Our target is a bacterial DUF192 domain-containing protein.

The target sequence: MLIIFNIILSFLALAKDMQFPTCRLMVADTQEEREKGLMGYRYLVGYDGMVFVYKDKRIRHFWNKNTYLELDLYWIEGNKLVGRSYLPPVDKAGIVIVSSPKPVDAVVELIKDRRCVYKGILLSP

The starting nanobody, numbered sequentially like the target rather than by an antibody scheme: QVQLQESGGGLEQPGGSLRLSCATSGVILSRYNMGWYRQAPGKQRELVATFYPSGGIEYADFVEGRFTISRDNAKNTVYLQMNGLRPEDTAVYYCHASTGTDPREIDELYWGQGTQVTVSS

Structure prediction before any mutation:
Amino acid sequence: MLIIFNIILSFLALAKDMQFPTCRLMVADTQEEREKGLMGYRYLVGYDGMVFVYKDKRIRHFWNKNTYLELDLYWIEGNKLVGRSYLPPVDKAGIVIVSSPKPVDAVVELIKDRRCVYKGILLSP
Amino acid sequence: QVQLQESGGGLEQPGGSLRLSCATSGVILSRYNMGWYRQAPGKQRELVATFYPSGGIEYADFVEGRFTISRDNAKNTVYLQMNGLRPEDTAVYYCHASTGTDPREIDELYWGQGTQVTVSS
């Protein structure tokens, strides 16, 4: 009875996605918004993550304090991806700090394993 | 200029003890998060123990009461007493200073050079 259903489900229609959707991001472009970030969230509805926008380029340091989402983090200089980091949920792995590999003026946090396009940049794990 | 210098690492047997020291300069200890992180090969740098500017102390869950952070403000030195050492405590231990903000982003971040702690299996 149930064996046939398992075989059928393994033929799930896998989209051969030659392109990815535009990221749906909350925007943090004021100091207050950036300071709050995604703290306290346990899930997001309607969004893939958050983009932190800065007026200047600096080496930036992020941590997962008070942050319960599992996040892939993308370091952006202008319109270029310059690095990636990972932030585990704080209640799973404790506090960690990650840093940009060079000065950046935007940071995108995506829910772990999401793939989407931000300003023409493919963000993927 | 902020400078942090660790010492006290070494080789120990399981159940042994080590005391790490971090000499600081250019830091007002009561105004910074001050403490210890560690990094094992292939792993992220993770909190071990820290003082907050409020006077609070946080230990990572894996410490399980085995380590004690302390400080001597007259000597500008932060200590980590490590008892009951286990092989999984093997890592480079870094002294850490950062600004006392709570946001997702840390504005100022300083690391020492690190001191190796190795616990035989």

Every structure and every effect on binding here is a computed estimate, plausible but never measured.

We begin in the binder's CDR3, where R104->P with I106->T is a large predicted loss for binding. In the parent, our best design so far, R104 forms a salt bridge with target E109 and backbone hydrogen bonds with target E35 and W63, while I106 rests against target W63 and I97. Proline has neither the charge nor a backbone NH, and threonine offers less hydrophobic surface. The variant cannot be placed reliably, so either could be responsible.

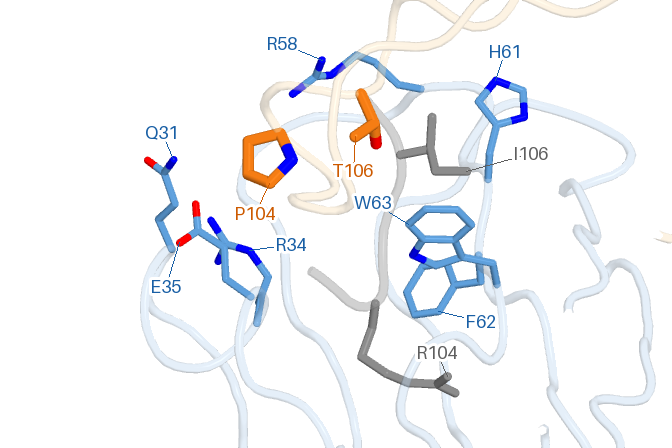
R104->P and I106->T, laid onto the parent's pose near target E35, H61, F62 and W63, with old side chains gray, new ones orange and target residues blue. In every panel, a dashed line is a polar contact in that particular model; some don't hold up in repeat predictions, and the text doesn't count them.

Next, Y52->V with R104->F. The predicted effect on the binder's hold: looser. Binder Y52, in CDR2, leans on target K65, which valine may be too short to reach. Phenylalanine could suit the target's M39, F52 and F62 around R104, but cannot replace arginine's polar bonds to target T67 and E109. No dependable pose emerges to test this.

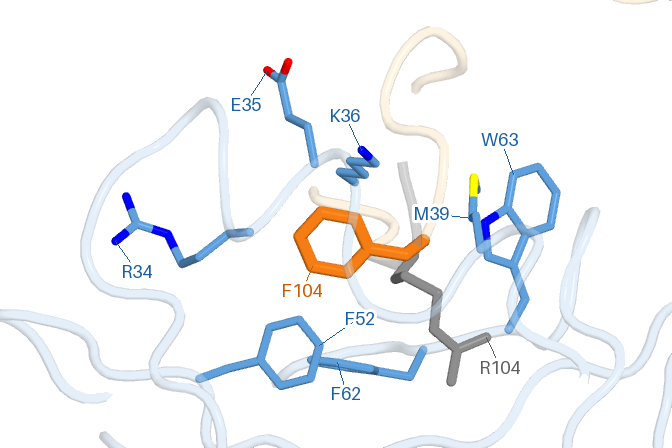
R104->F, with target E35, M39, F52, F62 and W63.

T101->S with L109->Q yields a binder expected to grip the target far less firmly than the parent. Both sit in CDR3: T101 only grazes target W63, whereas L109 lies against target H61 and I97. A polar amide on that partly hydrophobic patch is the likelier problem, though the pose is uncertain and the substitutions come together.

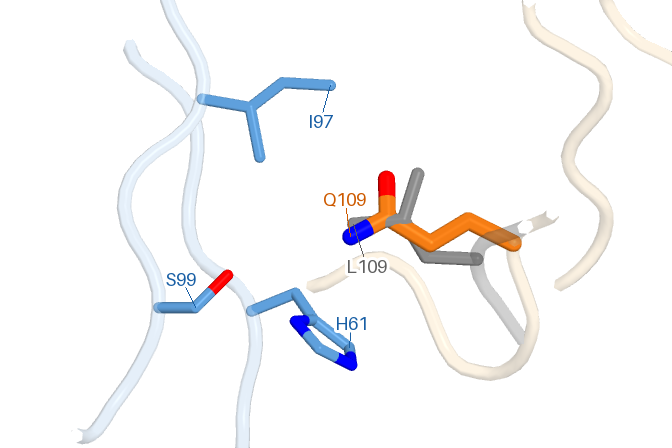
L109->Q, with target H61, I97 and S99.

E58->Y with T101->N is a predicted loss. These binder positions are peripheral, with E58 in CDR2 just brushing target I95 and T101 brushing target W63. The variant has no trustworthy pose, and such faint contacts do not explain the result.

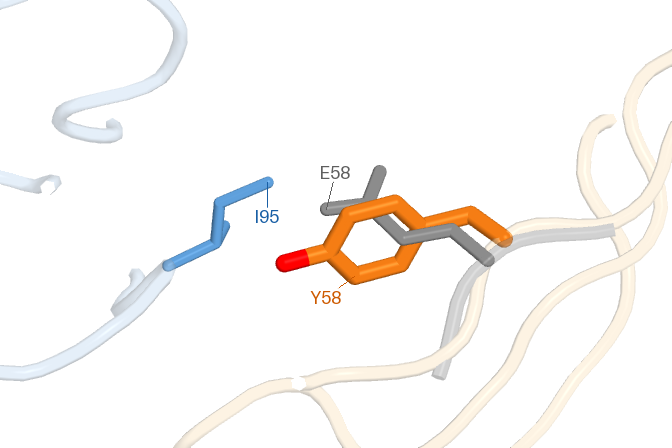
E58->Y, beside target I95.

Now T101->R with R104->G. The modelled hold: looser. The new R101 makes a salt bridge with target E35, but G104 keeps no lasting contact with the target, even through its backbone. A new charge pair at the edge apparently cannot repay the loss of the central arginine.

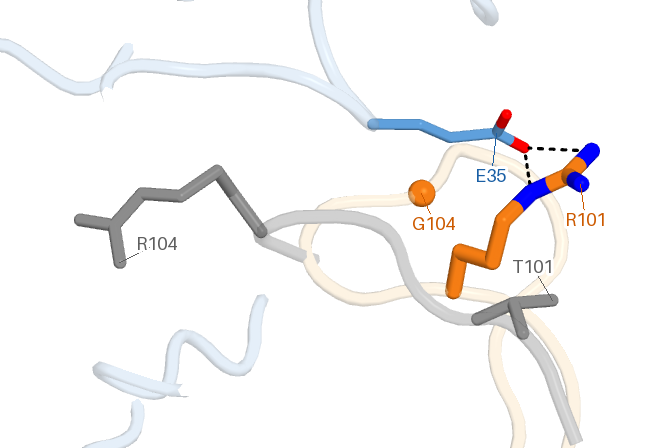
T101->R and R104->G near target E35, with the old binder laid onto the new pose.

T101->Y with P103->G yields a binder predicted to grip far more firmly. Tyrosine turns a glancing touch on target W63 into real packing, as aromatic rings readily do together. Glycine keeps the backbone hydrogen bond that binder P103 made to W63, and may let the loop settle more comfortably. We cannot divide the credit, and both go into the new parent.

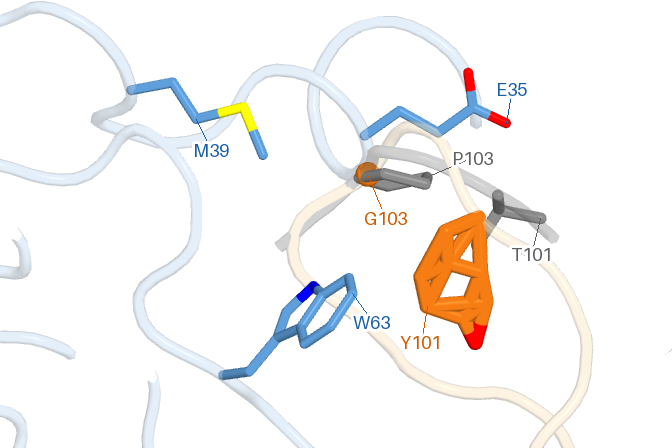
T101->Y and P103->G, with target E35, M39 and W63.

Y101->D with G103->P is a large loss in predicted binding. Aspartate gives up the contact with target W63. Proline keeps the backbone bond and adds packing against target E35 and M39, but its neighbours suffer. Binder R104 gains target F52 while losing M39, F62 and its backbone bond to E35, and binder D102 now sits near the like charge of E35. The loop seems to have shifted unfavorably.

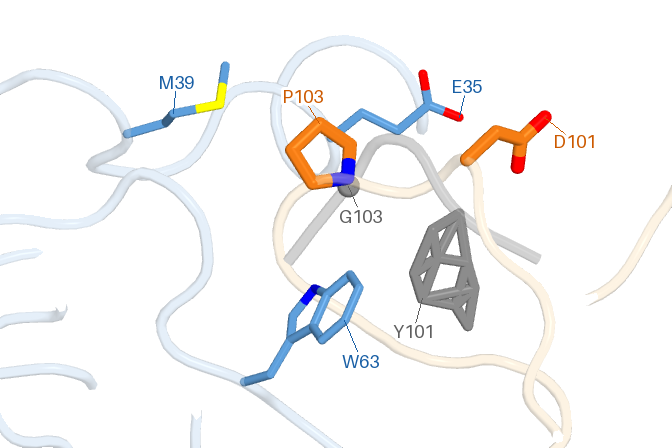
Y101->D and G103->P, with target E35, M39 and W63.

Take D102->E with E105->D, both in CDR3. The computed hold: much looser. Position 102 only skims the target before and after. Binder E105, however, forms a salt bridge with target R60, hydrogen-bonds to target Y54, and lies against Y54 and F62. Aspartate keeps the hydrogen bond and the F62 contact but loses the salt bridge and the Y54 packing, even as binder R104 picks up target F52. The charge is unchanged, so the missing methylene probably matters.

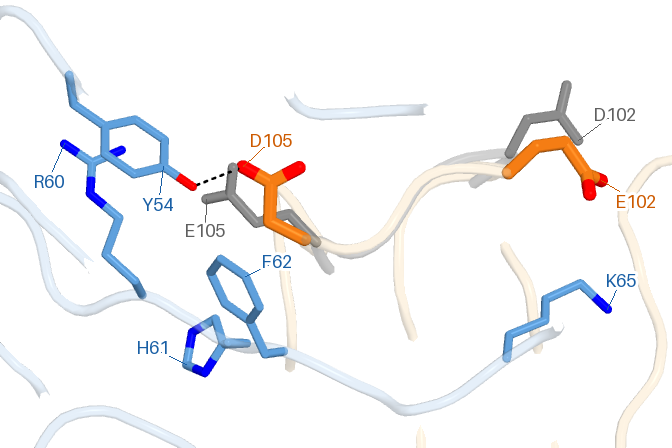
D102->E and E105->D, with target Y54, R60, F62 and K65.

T99->D with Y101->S yields a binder modelled to grip more firmly. Binder position 99, in CDR3, has no stable target contact in either form, and serine trades tyrosine's packing on target W63 for a light touch. These contacts do not explain the gain, but they show that a ring at 101 is dispensable here. Both substitutions are carried forward.

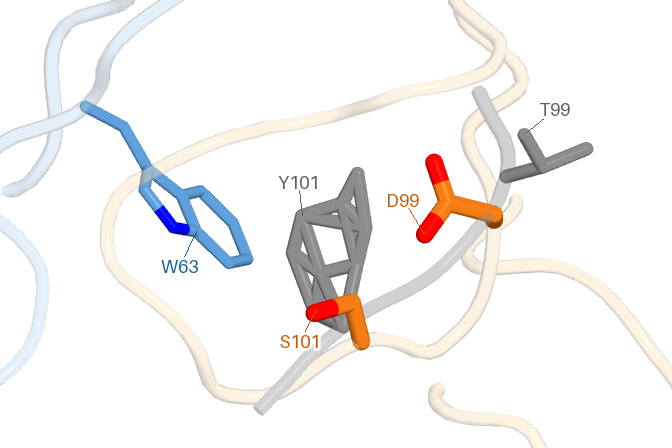
T99->D and Y101->S, near target W63.

D102->G with E105->D is a large predicted loss. In this parent, binder D102 has a salt bridge with target K65, which glycine cannot make. Shortening E105 also puts its bridge to target R60 at risk. Weaker charge pairing is a reasonable guess, though the variant's placement is too uncertain to confirm it.

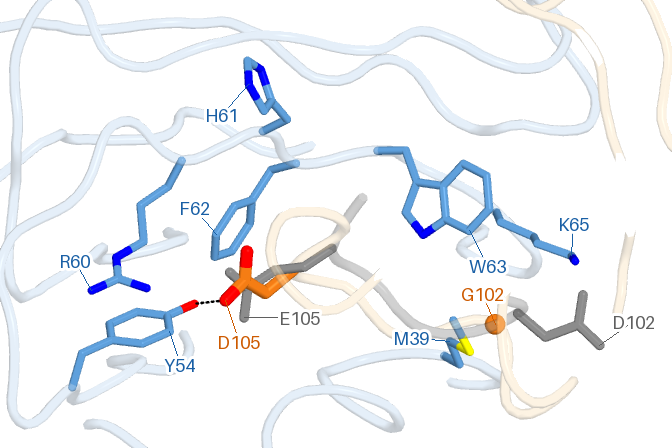
D102->G and E105->D, with target Y54, R60, F62 and K65.

Then G103->S with E105->D. The expected hold: much looser. Binder G103 bonds to target W63 through its backbone, which serine could in principle also do. With no reliable pose, suspicion falls mainly on the shortened acid at 105, which is shared with earlier losses.

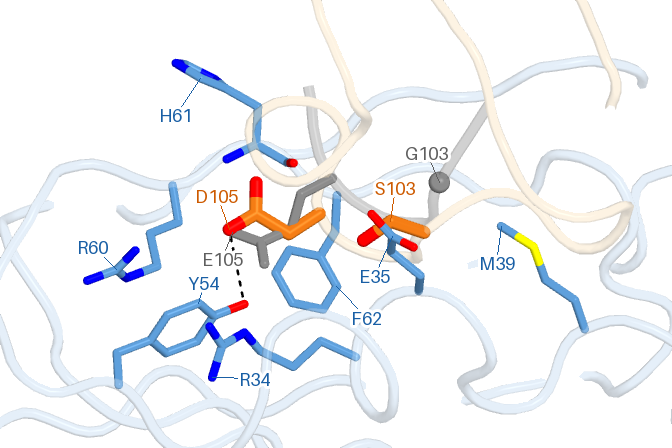
G103->S and E105->D, with target E35, M39, Y54 and R60.

R104->K with I106->S yields a binder predicted to grip far less firmly. Lysine keeps the positive charge but lacks the flat guanidinium group that lets arginine bond in several directions, here toward target W63, T67 and E109. Serine removes the hydrophobic bulk lying on target W63 and I97. The pose is unresolved, so we cannot say that lysine alone would fail.

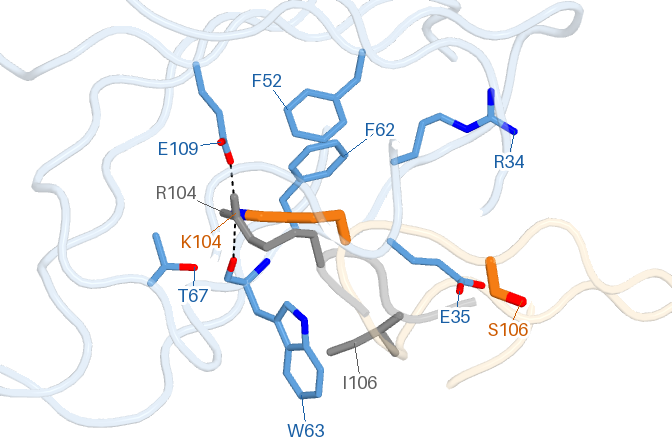
R104->K and I106->S, with target F62, W63, T67 and E109.

R104->D with L109->N is a large computed loss. Aspartate keeps the backbone bonds to target E35 and W63, still bonds to T67, and finds new contacts with target G37, L38 and F52. But it leaves M39 and sets a negative charge near target E109, presumably turning attraction into repulsion. Binder N109 hydrogen-bonds to target H61 but loses I97. Added contacts from binder Y52 and G103 do not rescue the variant.

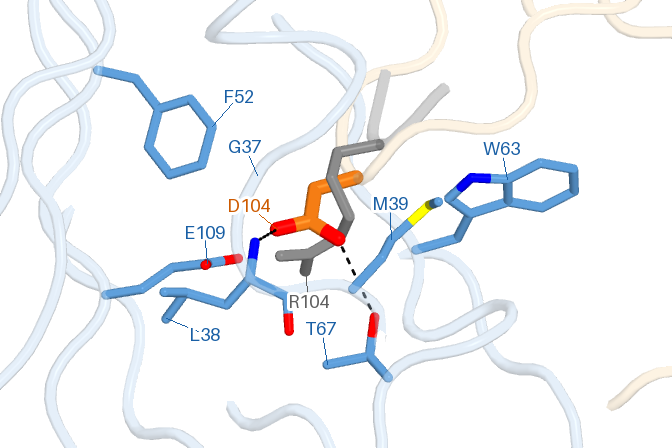
R104->D, with target G37, L38, F52, T67 and E109.

Consider R104->L with D107->A. The predicted hold: much looser. Binder position 107, in CDR3, stays clear of the target either way. Leucine preserves the backbone bonds and nestles against target M39, F52 and F62, and binder Y52 regains target K65. Gone are arginine's side-chain bonds to target W63, T67 and E109. Filling this pocket is apparently not enough, although an indirect cost from alanine remains possible.

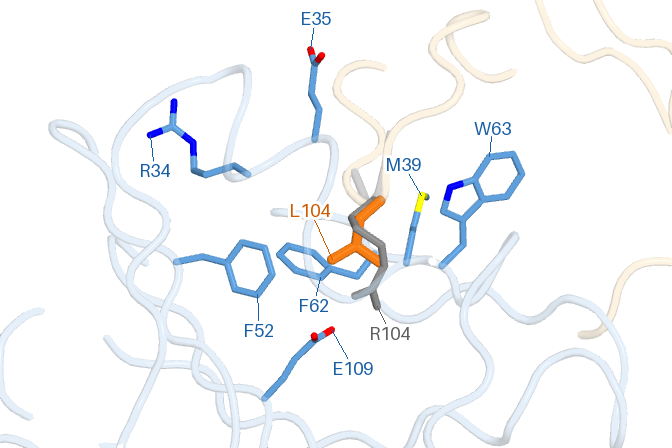
R104->L, with target M39, F52, F62 and E109.

N33->I with L109->T yields a binder expected to grip far less firmly. Binder N33, in CDR1, loses its faint touch on target W63. Threonine at 109 keeps target H61 but no longer reaches I97, and brings a hydroxyl to a spot that leucine kept nonpolar. Either substitution could account for the drop.

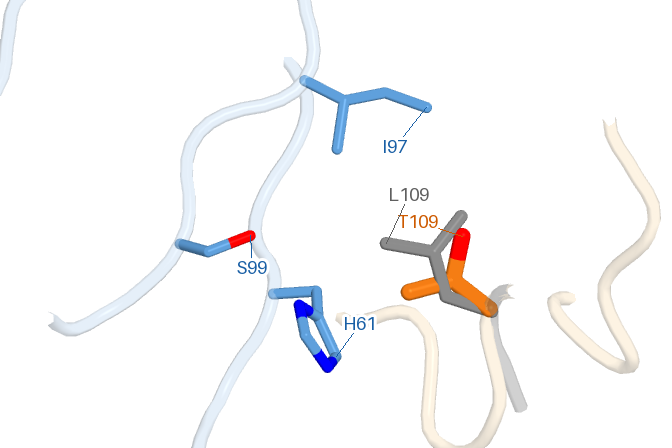
L109->T, with target H61, I97 and S99.

I57->T with E105->D is a large predicted loss. Binder I57, in CDR2, has no persistent target contact, and the variant cannot be positioned with confidence. Aspartate at 105 has now fared badly with several different partners, which strengthens the inference that reaching target R60 takes glutamate's length.

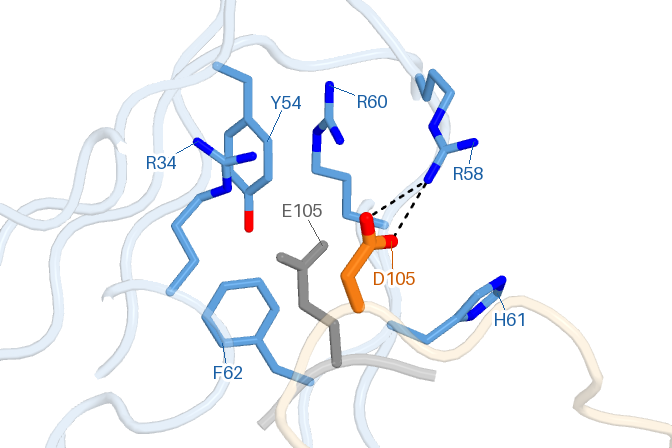
E105->D, with target Y54, R60 and F62.

Now G103->I with L109->V. The modelled hold: tighter. Isoleucine keeps the backbone bond to target W63 and adds packing against target E35, without proline's constraint on the backbone. Valine keeps target H61 and loses I97, just as threonine and asparagine did, so losing I97 is not in itself decisive. Staying nonpolar at 109 may matter more, or isoleucine may offset a cost. Both substitutions are kept.

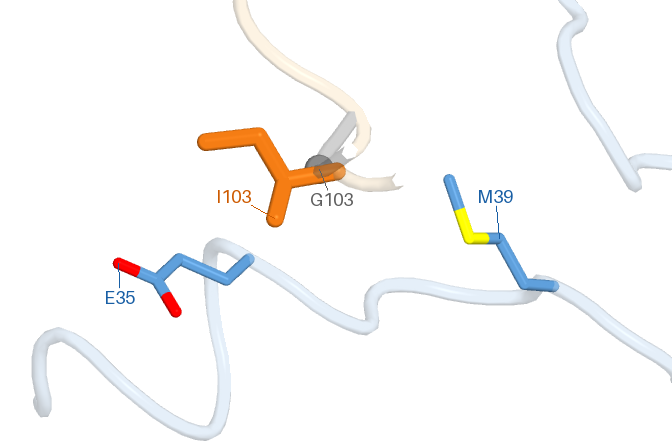
G103->I, with target E35 and M39.

That variant is the best overall, with a confidently modelled interface and much stronger predicted binding than the start. It differs by T99->D, T101->S, P103->I and L109->V.

Its sequence: QVQLQESGGGLEQPGGSLRLSCATSGVILSRYNMGWYRQAPGKQRELVATFYPSGGIEYADFVEGRFTISRDNAKNTVYLQMNGLRPEDTAVYYCHASDGSDIREIDEVYWGQGTQVTVSS

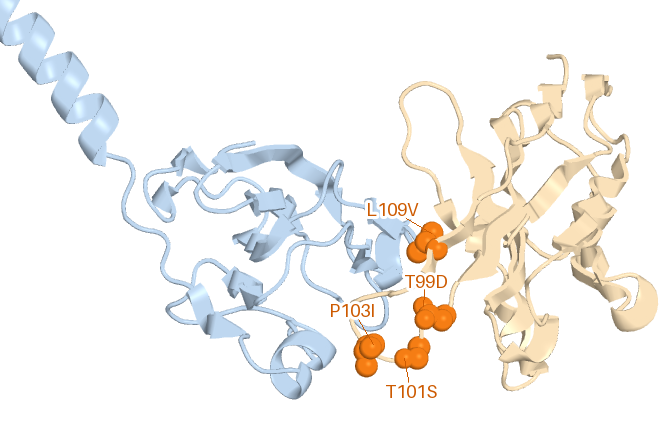
The final complex, with the target pale blue, the binder pale orange and the side chains that differ from the start as orange spheres.

So what does this target want? The predictions favor a CDR3 whose backbone, through binder positions 103, 104 and 106, hydrogen-bonds to the target strand carrying H61 and W63. At binder 104 they favor arginine, which lies against target M39 and F62 while bonding to T67 and E109. At 105 they favor glutamate, long enough to pair with target R60. Binder 106 seems to need hydrophobic bulk against target W63 and I97, and 109 a nonpolar side chain against target H61. An aspartate at binder 102 complements target K65. The framework residues Y37, Q44 and L47, never varied, meet target I97, Y86 and I95 respectively.

There is more freedom at binder 101, where tyrosine and serine both appear in improved variants, and at 103, where glycine and isoleucine do. The predictions argue against replacing R104, shortening E105, or putting polar side chains at binder 106 and 109. Since the substitutions always come in pairs, these preferences are inferences, firmest at 104 and 105, where the same pattern recurs with different partners.